Point mutations in a nanobody designed against a Rhodobacter DUF1127 protein

The target is a DUF1127 domain-containing protein from Rhodobacter.

Target sequence: MTFATTLSLPRLPSMDSFARKIAQWREAWELHRKYLTLLDELQSMSNRDWDDIGQSRLNAHEIARQTIYGR

Starting nanobody, numbered sequentially along the chain: QVQLVESGGGLVQAEGSLRLSCLVSGDTSRTIGMGWYRQAPGKQREFVARIMVGGSTTYADSVRGRFTISKDNSKKTLYLQMGSLQPEDTAVYYCRLWTGKSYWGQGTQVTVSS

All structures are computed models of the binder with its target, and all binding outcomes are predictions drawn from them, not measurements.

Round 1. Computationally, the binder carrying arginine 96 to threonine compares very unfavorably with the current lead, the starting design. Arg96, in CDR3, forms a salt bridge with target Asp52, whereas the variant has no reliable placement on the target. Short, neutral threonine cannot replace that charge pair, which probably helps anchor the loop.

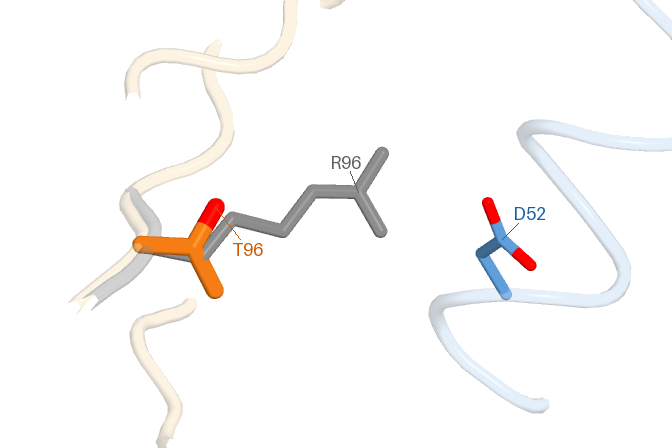
Arginine 96 to threonine, overlaid on the lead's pose near target Asp52, with the old side chain gray, the new one orange and target residues blue. Throughout, dashed lines are the polar contacts of just the one model drawn; some don't hold up in repeat predictions, and the text doesn't count them.

Round 2. The binder bearing isoleucine 32 to tryptophan is predicted to underperform the current lead by a wide margin. Ile32, in CDR1, nestles against target Leu38, Leu42, Ile63 and Thr67, a largely hydrophobic helical surface. With tryptophan, no dependable complex emerges, suggesting that the site suits a compact aliphatic group and cannot accommodate an indole.

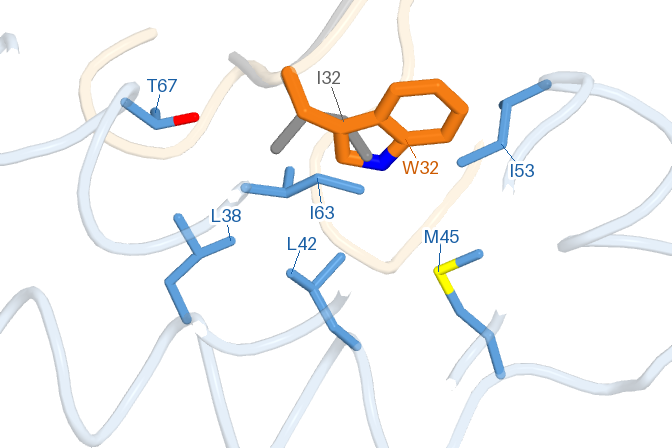
Isoleucine 32 to tryptophan, overlaid on the lead's pose among target Leu38, Leu42, Ile63 and Thr67.

Round 3. For valine 53 to phenylalanine, the prediction is reduced binding. Binder Val53, in CDR2, rests against target Gln66 and Thr67, but phenylalanine only grazes Thr67. Binder Ile32 also loses its packing with target Leu42, so the larger ring may shift the binder enough to loosen contacts elsewhere.

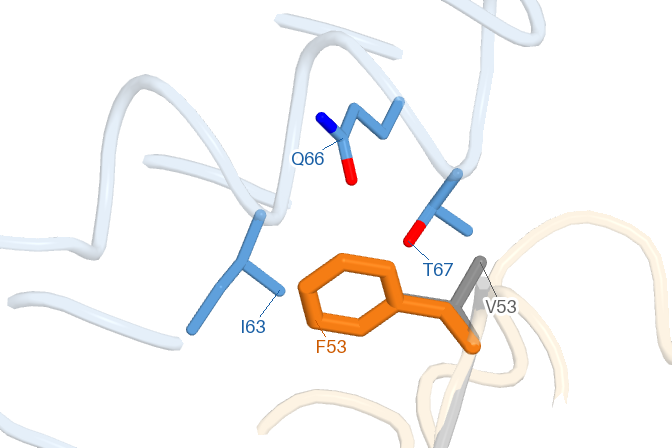
Valine 53 to phenylalanine beside target Ile63, Gln66 and Thr67.

Round 4. In the models, glycine 100 to leucine leaves the binder far behind the current lead. Gly100, in CDR3, lightly brushes target Glu41, Leu42 and Met45, and the variant's binding position is uncertain. There may be no room for a leucine, or the loop may need glycine's backbone freedom.

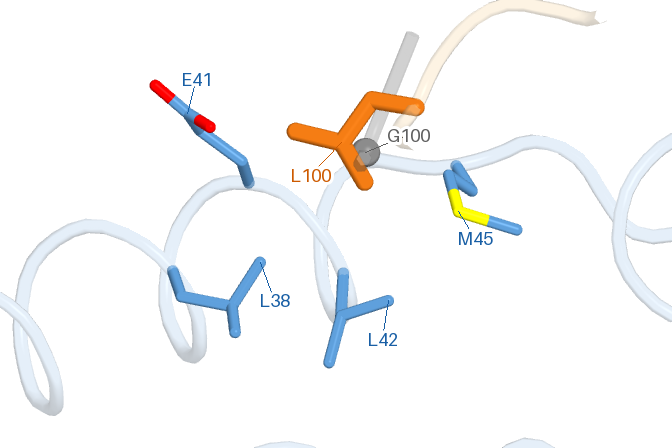
Glycine 100 to leucine near target Leu38, Glu41, Leu42 and Met45.

Round 5. The binder with methionine 52 to tyrosine is expected to perform much worse than the current lead. Binder Met52, in CDR2, lies against target Ile53, and the variant yields no trustworthy pose. A flexible methionine can plausibly mold itself around the isoleucine where a rigid aromatic ring cannot.

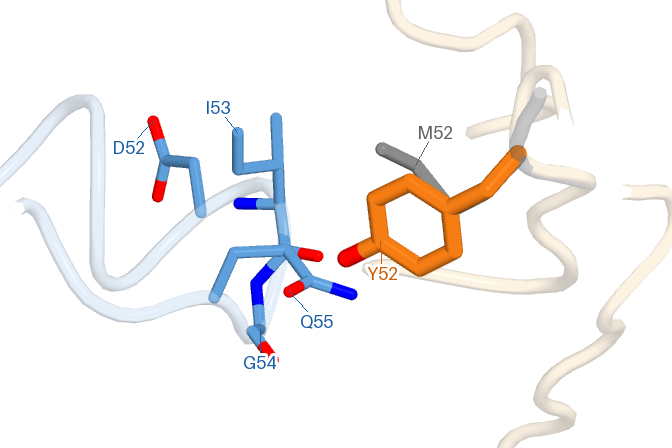
Methionine 52 to tyrosine, overlaid on the lead's pose beside target Asp52, Ile53, Gly54 and Gln55.

Round 6. Glycine 100 to methionine sharply reduces predicted binding. Glycine's light contact with target Glu41, Leu42 and Met45 again gives way to an uncertain complex. Because branched leucine and flexible methionine fare alike, the difficulty probably lies in adding bulk or giving up glycine itself.

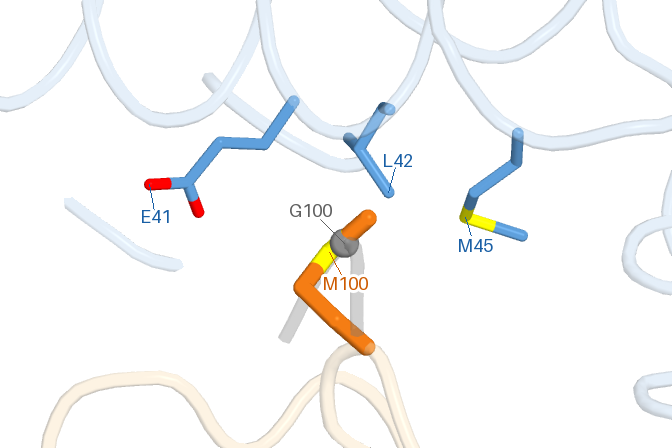
Glycine 100 to methionine near target Glu41, Leu42 and Met45.

Round 7. Computationally, threonine 99 to aspartate compares very poorly with the current lead. Thr99, in CDR3, only skims target Leu38, Glu41 and Leu42, yet the variant cannot be placed with confidence. A carboxylate here would face an acidic residue and two leucines, making charge repulsion and the cost of shedding water likely penalties.

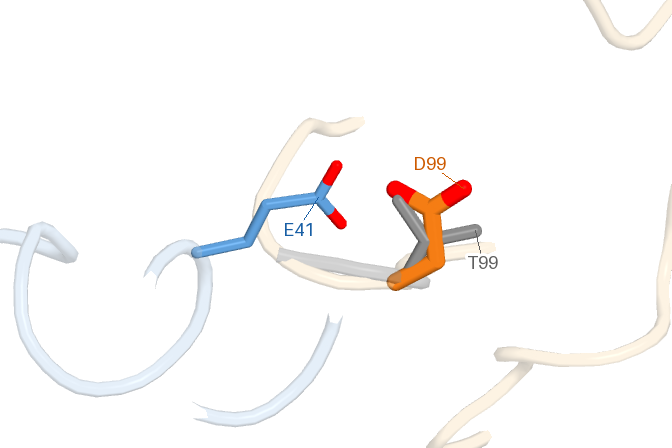
Threonine 99 to aspartate, overlaid on the lead's pose near target Glu41.

Round 8. The binder bearing threonine 31 to methionine is predicted to underperform the current lead. This CDR1 position makes only marginal contact with target Thr67, both before and after the mutation. The longer side chain gains no packing, and the contacts do not explain the decline.

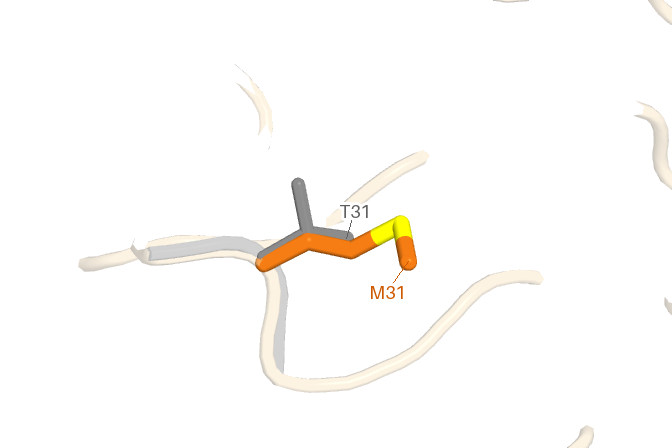
Threonine 31 to methionine, with no target residue near enough to be drawn.

Round 9. For arginine 50 to leucine, the prediction is enhanced binding. Arg50, in CDR2, hydrogen bonds to the backbone of target Asp52 and Ile53 and packs against Ile53. Leucine gives up the hydrogen bonds but keeps the packing, while binder Met52 gains contact with target Gln55. A nonpolar partner for the isoleucine appears to be worth more than those bonds, perhaps because it avoids burying a charge. This variant becomes the current lead.

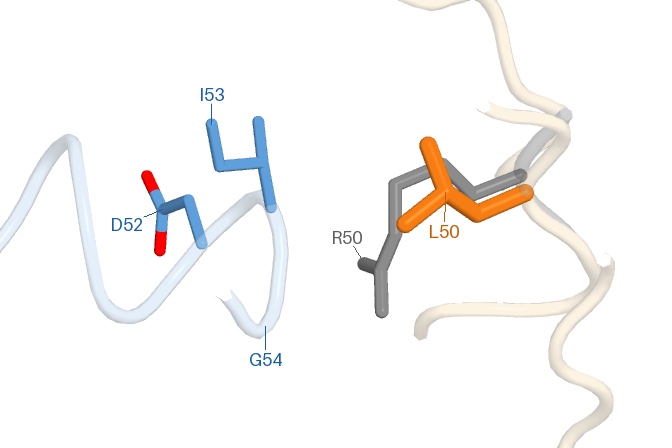
Arginine 50 to leucine beside target Asp52, Ile53 and Gly54.

Round 10. In the models, valine 53 to isoleucine compares very unfavorably with the current lead, which now carries Leu50. Valine's fit against target Gln66 and Thr67 is replaced by a complex with no dependable geometry. Isoleucine adds just one carbon, so together with the phenylalanine result this suggests a tight size limit.

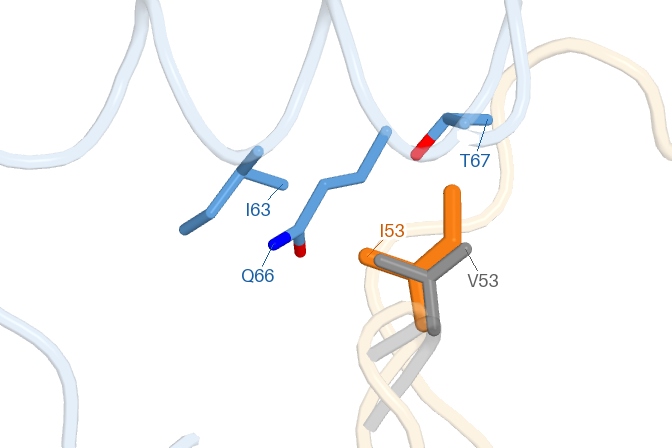
Valine 53 to isoleucine, overlaid on the lead's pose beside target Ile63, Gln66 and Thr67.

Round 11. The binder with serine 29 to leucine is expected to fall well short of the current lead. Ser29, in CDR1, makes glancing contact with target Thr67 and Ile68, and the leucine variant has no reliable pose. Added hydrophobicity near Ile68 is apparently not enough, although the contacts give no specific cause.

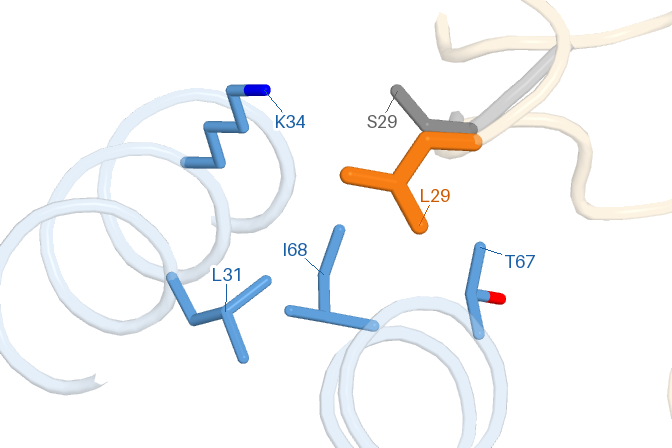
Serine 29 to leucine near target Leu31, Lys34, Thr67 and Ile68.

Round 12. Arginine 30 to serine greatly reduces predicted binding. Arg30, in CDR1, forms a salt bridge with target Glu41, and with serine the binder's placement becomes uncertain. Serine has neither the charge nor the reach to pair with the glutamate in the same way, which probably accounts for the loss.

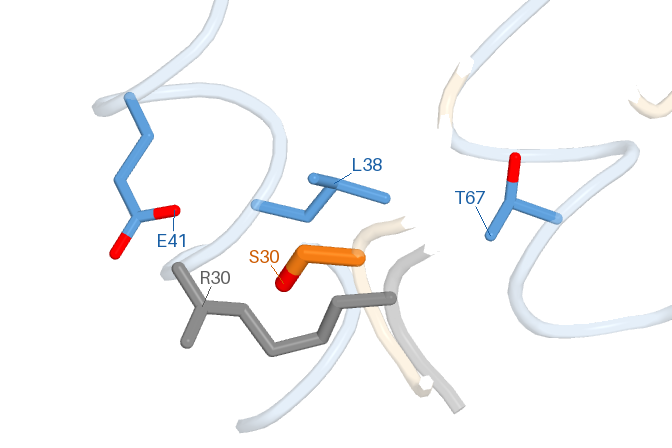
Arginine 30 to serine, overlaid on the lead's pose near target Leu38, Glu41 and Thr67.

Round 13. Computationally, arginine 30 to asparagine also fares far worse than the current lead. The salt bridge to target Glu41 is again removed, and no convincing complex results. Asparagine can donate hydrogen bonds, but two short, neutral polar replacements now point to a need for a long, positively charged side chain.

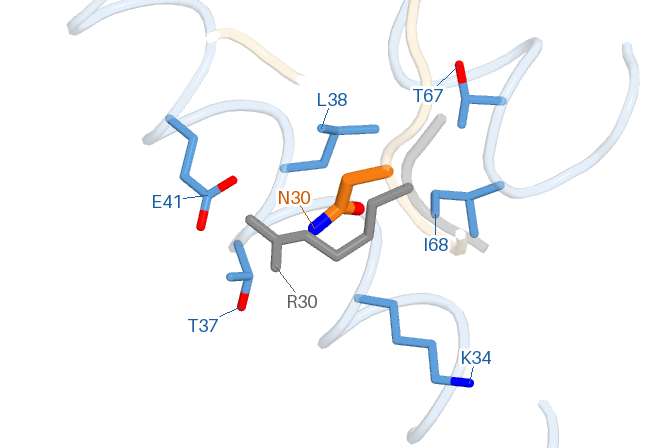
Arginine 30 to asparagine, overlaid on the lead's pose near target Lys34, Leu38 and Glu41.

Round 14. The binder bearing serine 29 to histidine is predicted to underperform the current lead substantially. In place of serine's faint contact with target Thr67 and Ile68, the variant offers no well-defined pose. Like leucine, histidine may add bulk without making compensating contacts.

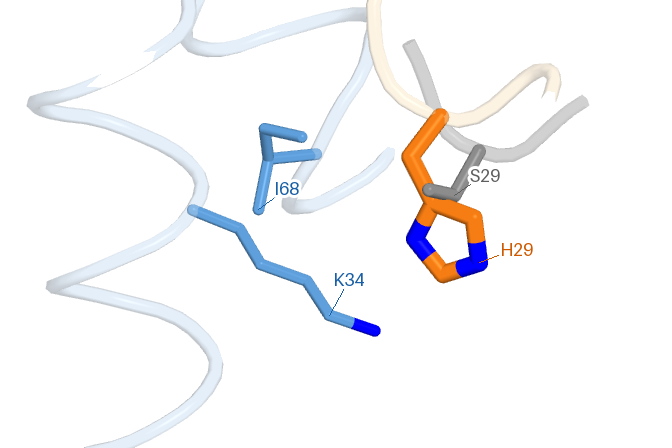
Serine 29 to histidine, overlaid on the lead's pose near target Lys34 and Ile68.

Round 15. For serine 29 to tyrosine, the prediction is stronger binding. Where serine merely brushes target Thr67 and Ile68, tyrosine packs against Lys34 and Ile68, and neighboring binder Arg30 gains packing with target Leu38 and Glu41. The long, flat side chain may span the lysine's aliphatic stem and the isoleucine in a way that leucine and the smaller histidine ring cannot. Tyr29 joins Leu50 in the current lead.

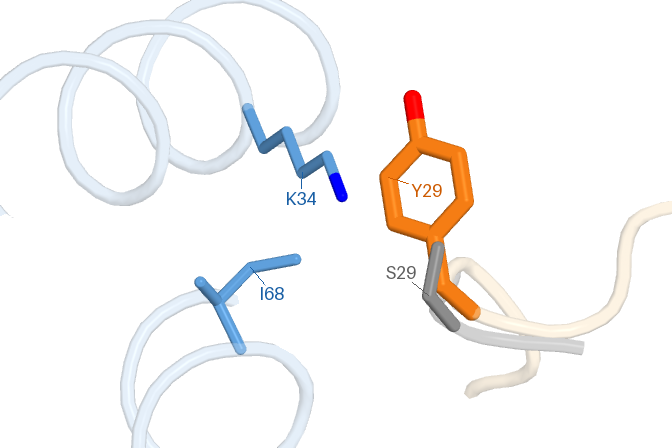
Serine 29 to tyrosine beside target Lys34 and Ile68.

Round 16. In the models, the binder carrying glycine 33 to alanine compares favorably with the current lead. Gly33, in CDR1, has no persistent target contact, and alanine only just reaches target Ile53. Elsewhere, binder Ile32 gains packing with target Met45, and binder Arg96 adds a salt bridge to target Asp49. The benefit may therefore be largely indirect, with the methyl group filling a small gap or steadying the loop. Ala33 is retained.

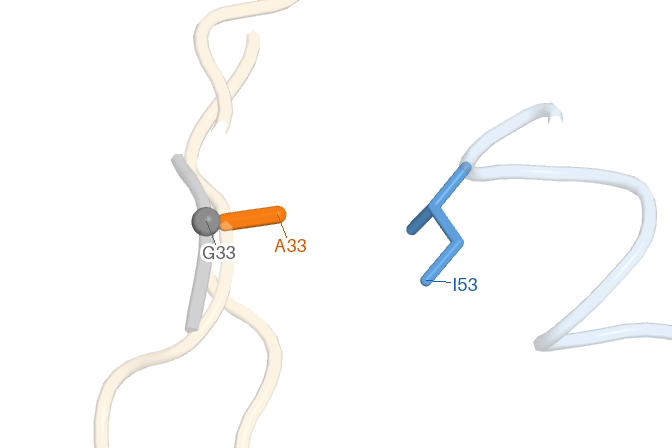
Glycine 33 to alanine near target Ile53.

The best design overall combines arginine 50 to leucine, serine 29 to tyrosine and glycine 33 to alanine. It is predicted to bind much better than the starting nanobody, with moderate confidence in the modeled interface.

Final sequence: QVQLVESGGGLVQAEGSLRLSCLVSGDTYRTIAMGWYRQAPGKQREFVALIMVGGSTTYADSVRGRFTISKDNSKKTLYLQMGSLQPEDTAVYYCRLWTGKSYWGQGTQVTVSS

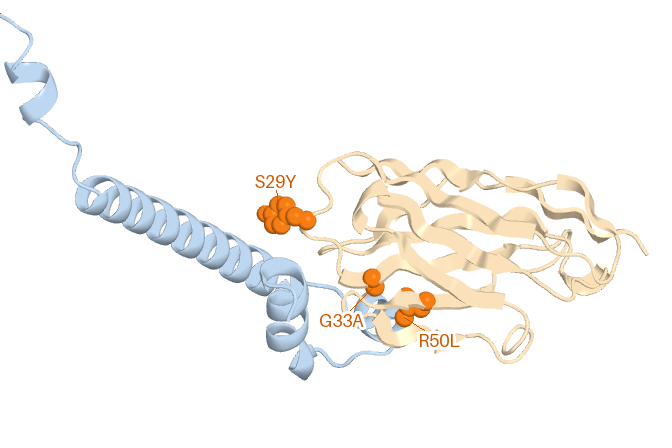
The final complex, with the target pale blue, the binder pale orange and the side chains that differ from the start shown as orange spheres.

Against this target, the predictions favor closely fitted nonpolar side chains supported by salt bridges. Binder Ile32 supplies a compact aliphatic group to target Leu38, Leu42, Met45, Ile63 and Thr67. Target Ile53 is surrounded by binder Leu50, Met52 and Trp98, with the small Ala33 close by, and the flexible Met52 also reaches target Gln55 and Ile63. A valine at binder position 53 suits target Gln66 and Thr67, while tyrosine is the favored residue among those tried at position 29, against target Lys34 and Ile68.

The target's acidic residues favor long, positively charged partners: binder Arg30 for Glu41, and binder Arg96 for Asp49 and Asp52. Binder Trp98, never mutated here, packs against both aspartates and hydrogen bonds to Asp49.

On the binder, the predictions argue against short, neutral replacements for Arg30 or Arg96, an acid at position 99, and bulky residues in place of Gly100. They also disfavor tryptophan at 32, tyrosine at 52, enlarging Val53, methionine at 31, and leucine or histidine at 29. Light contact with the target does not by itself mean that a position has room for more.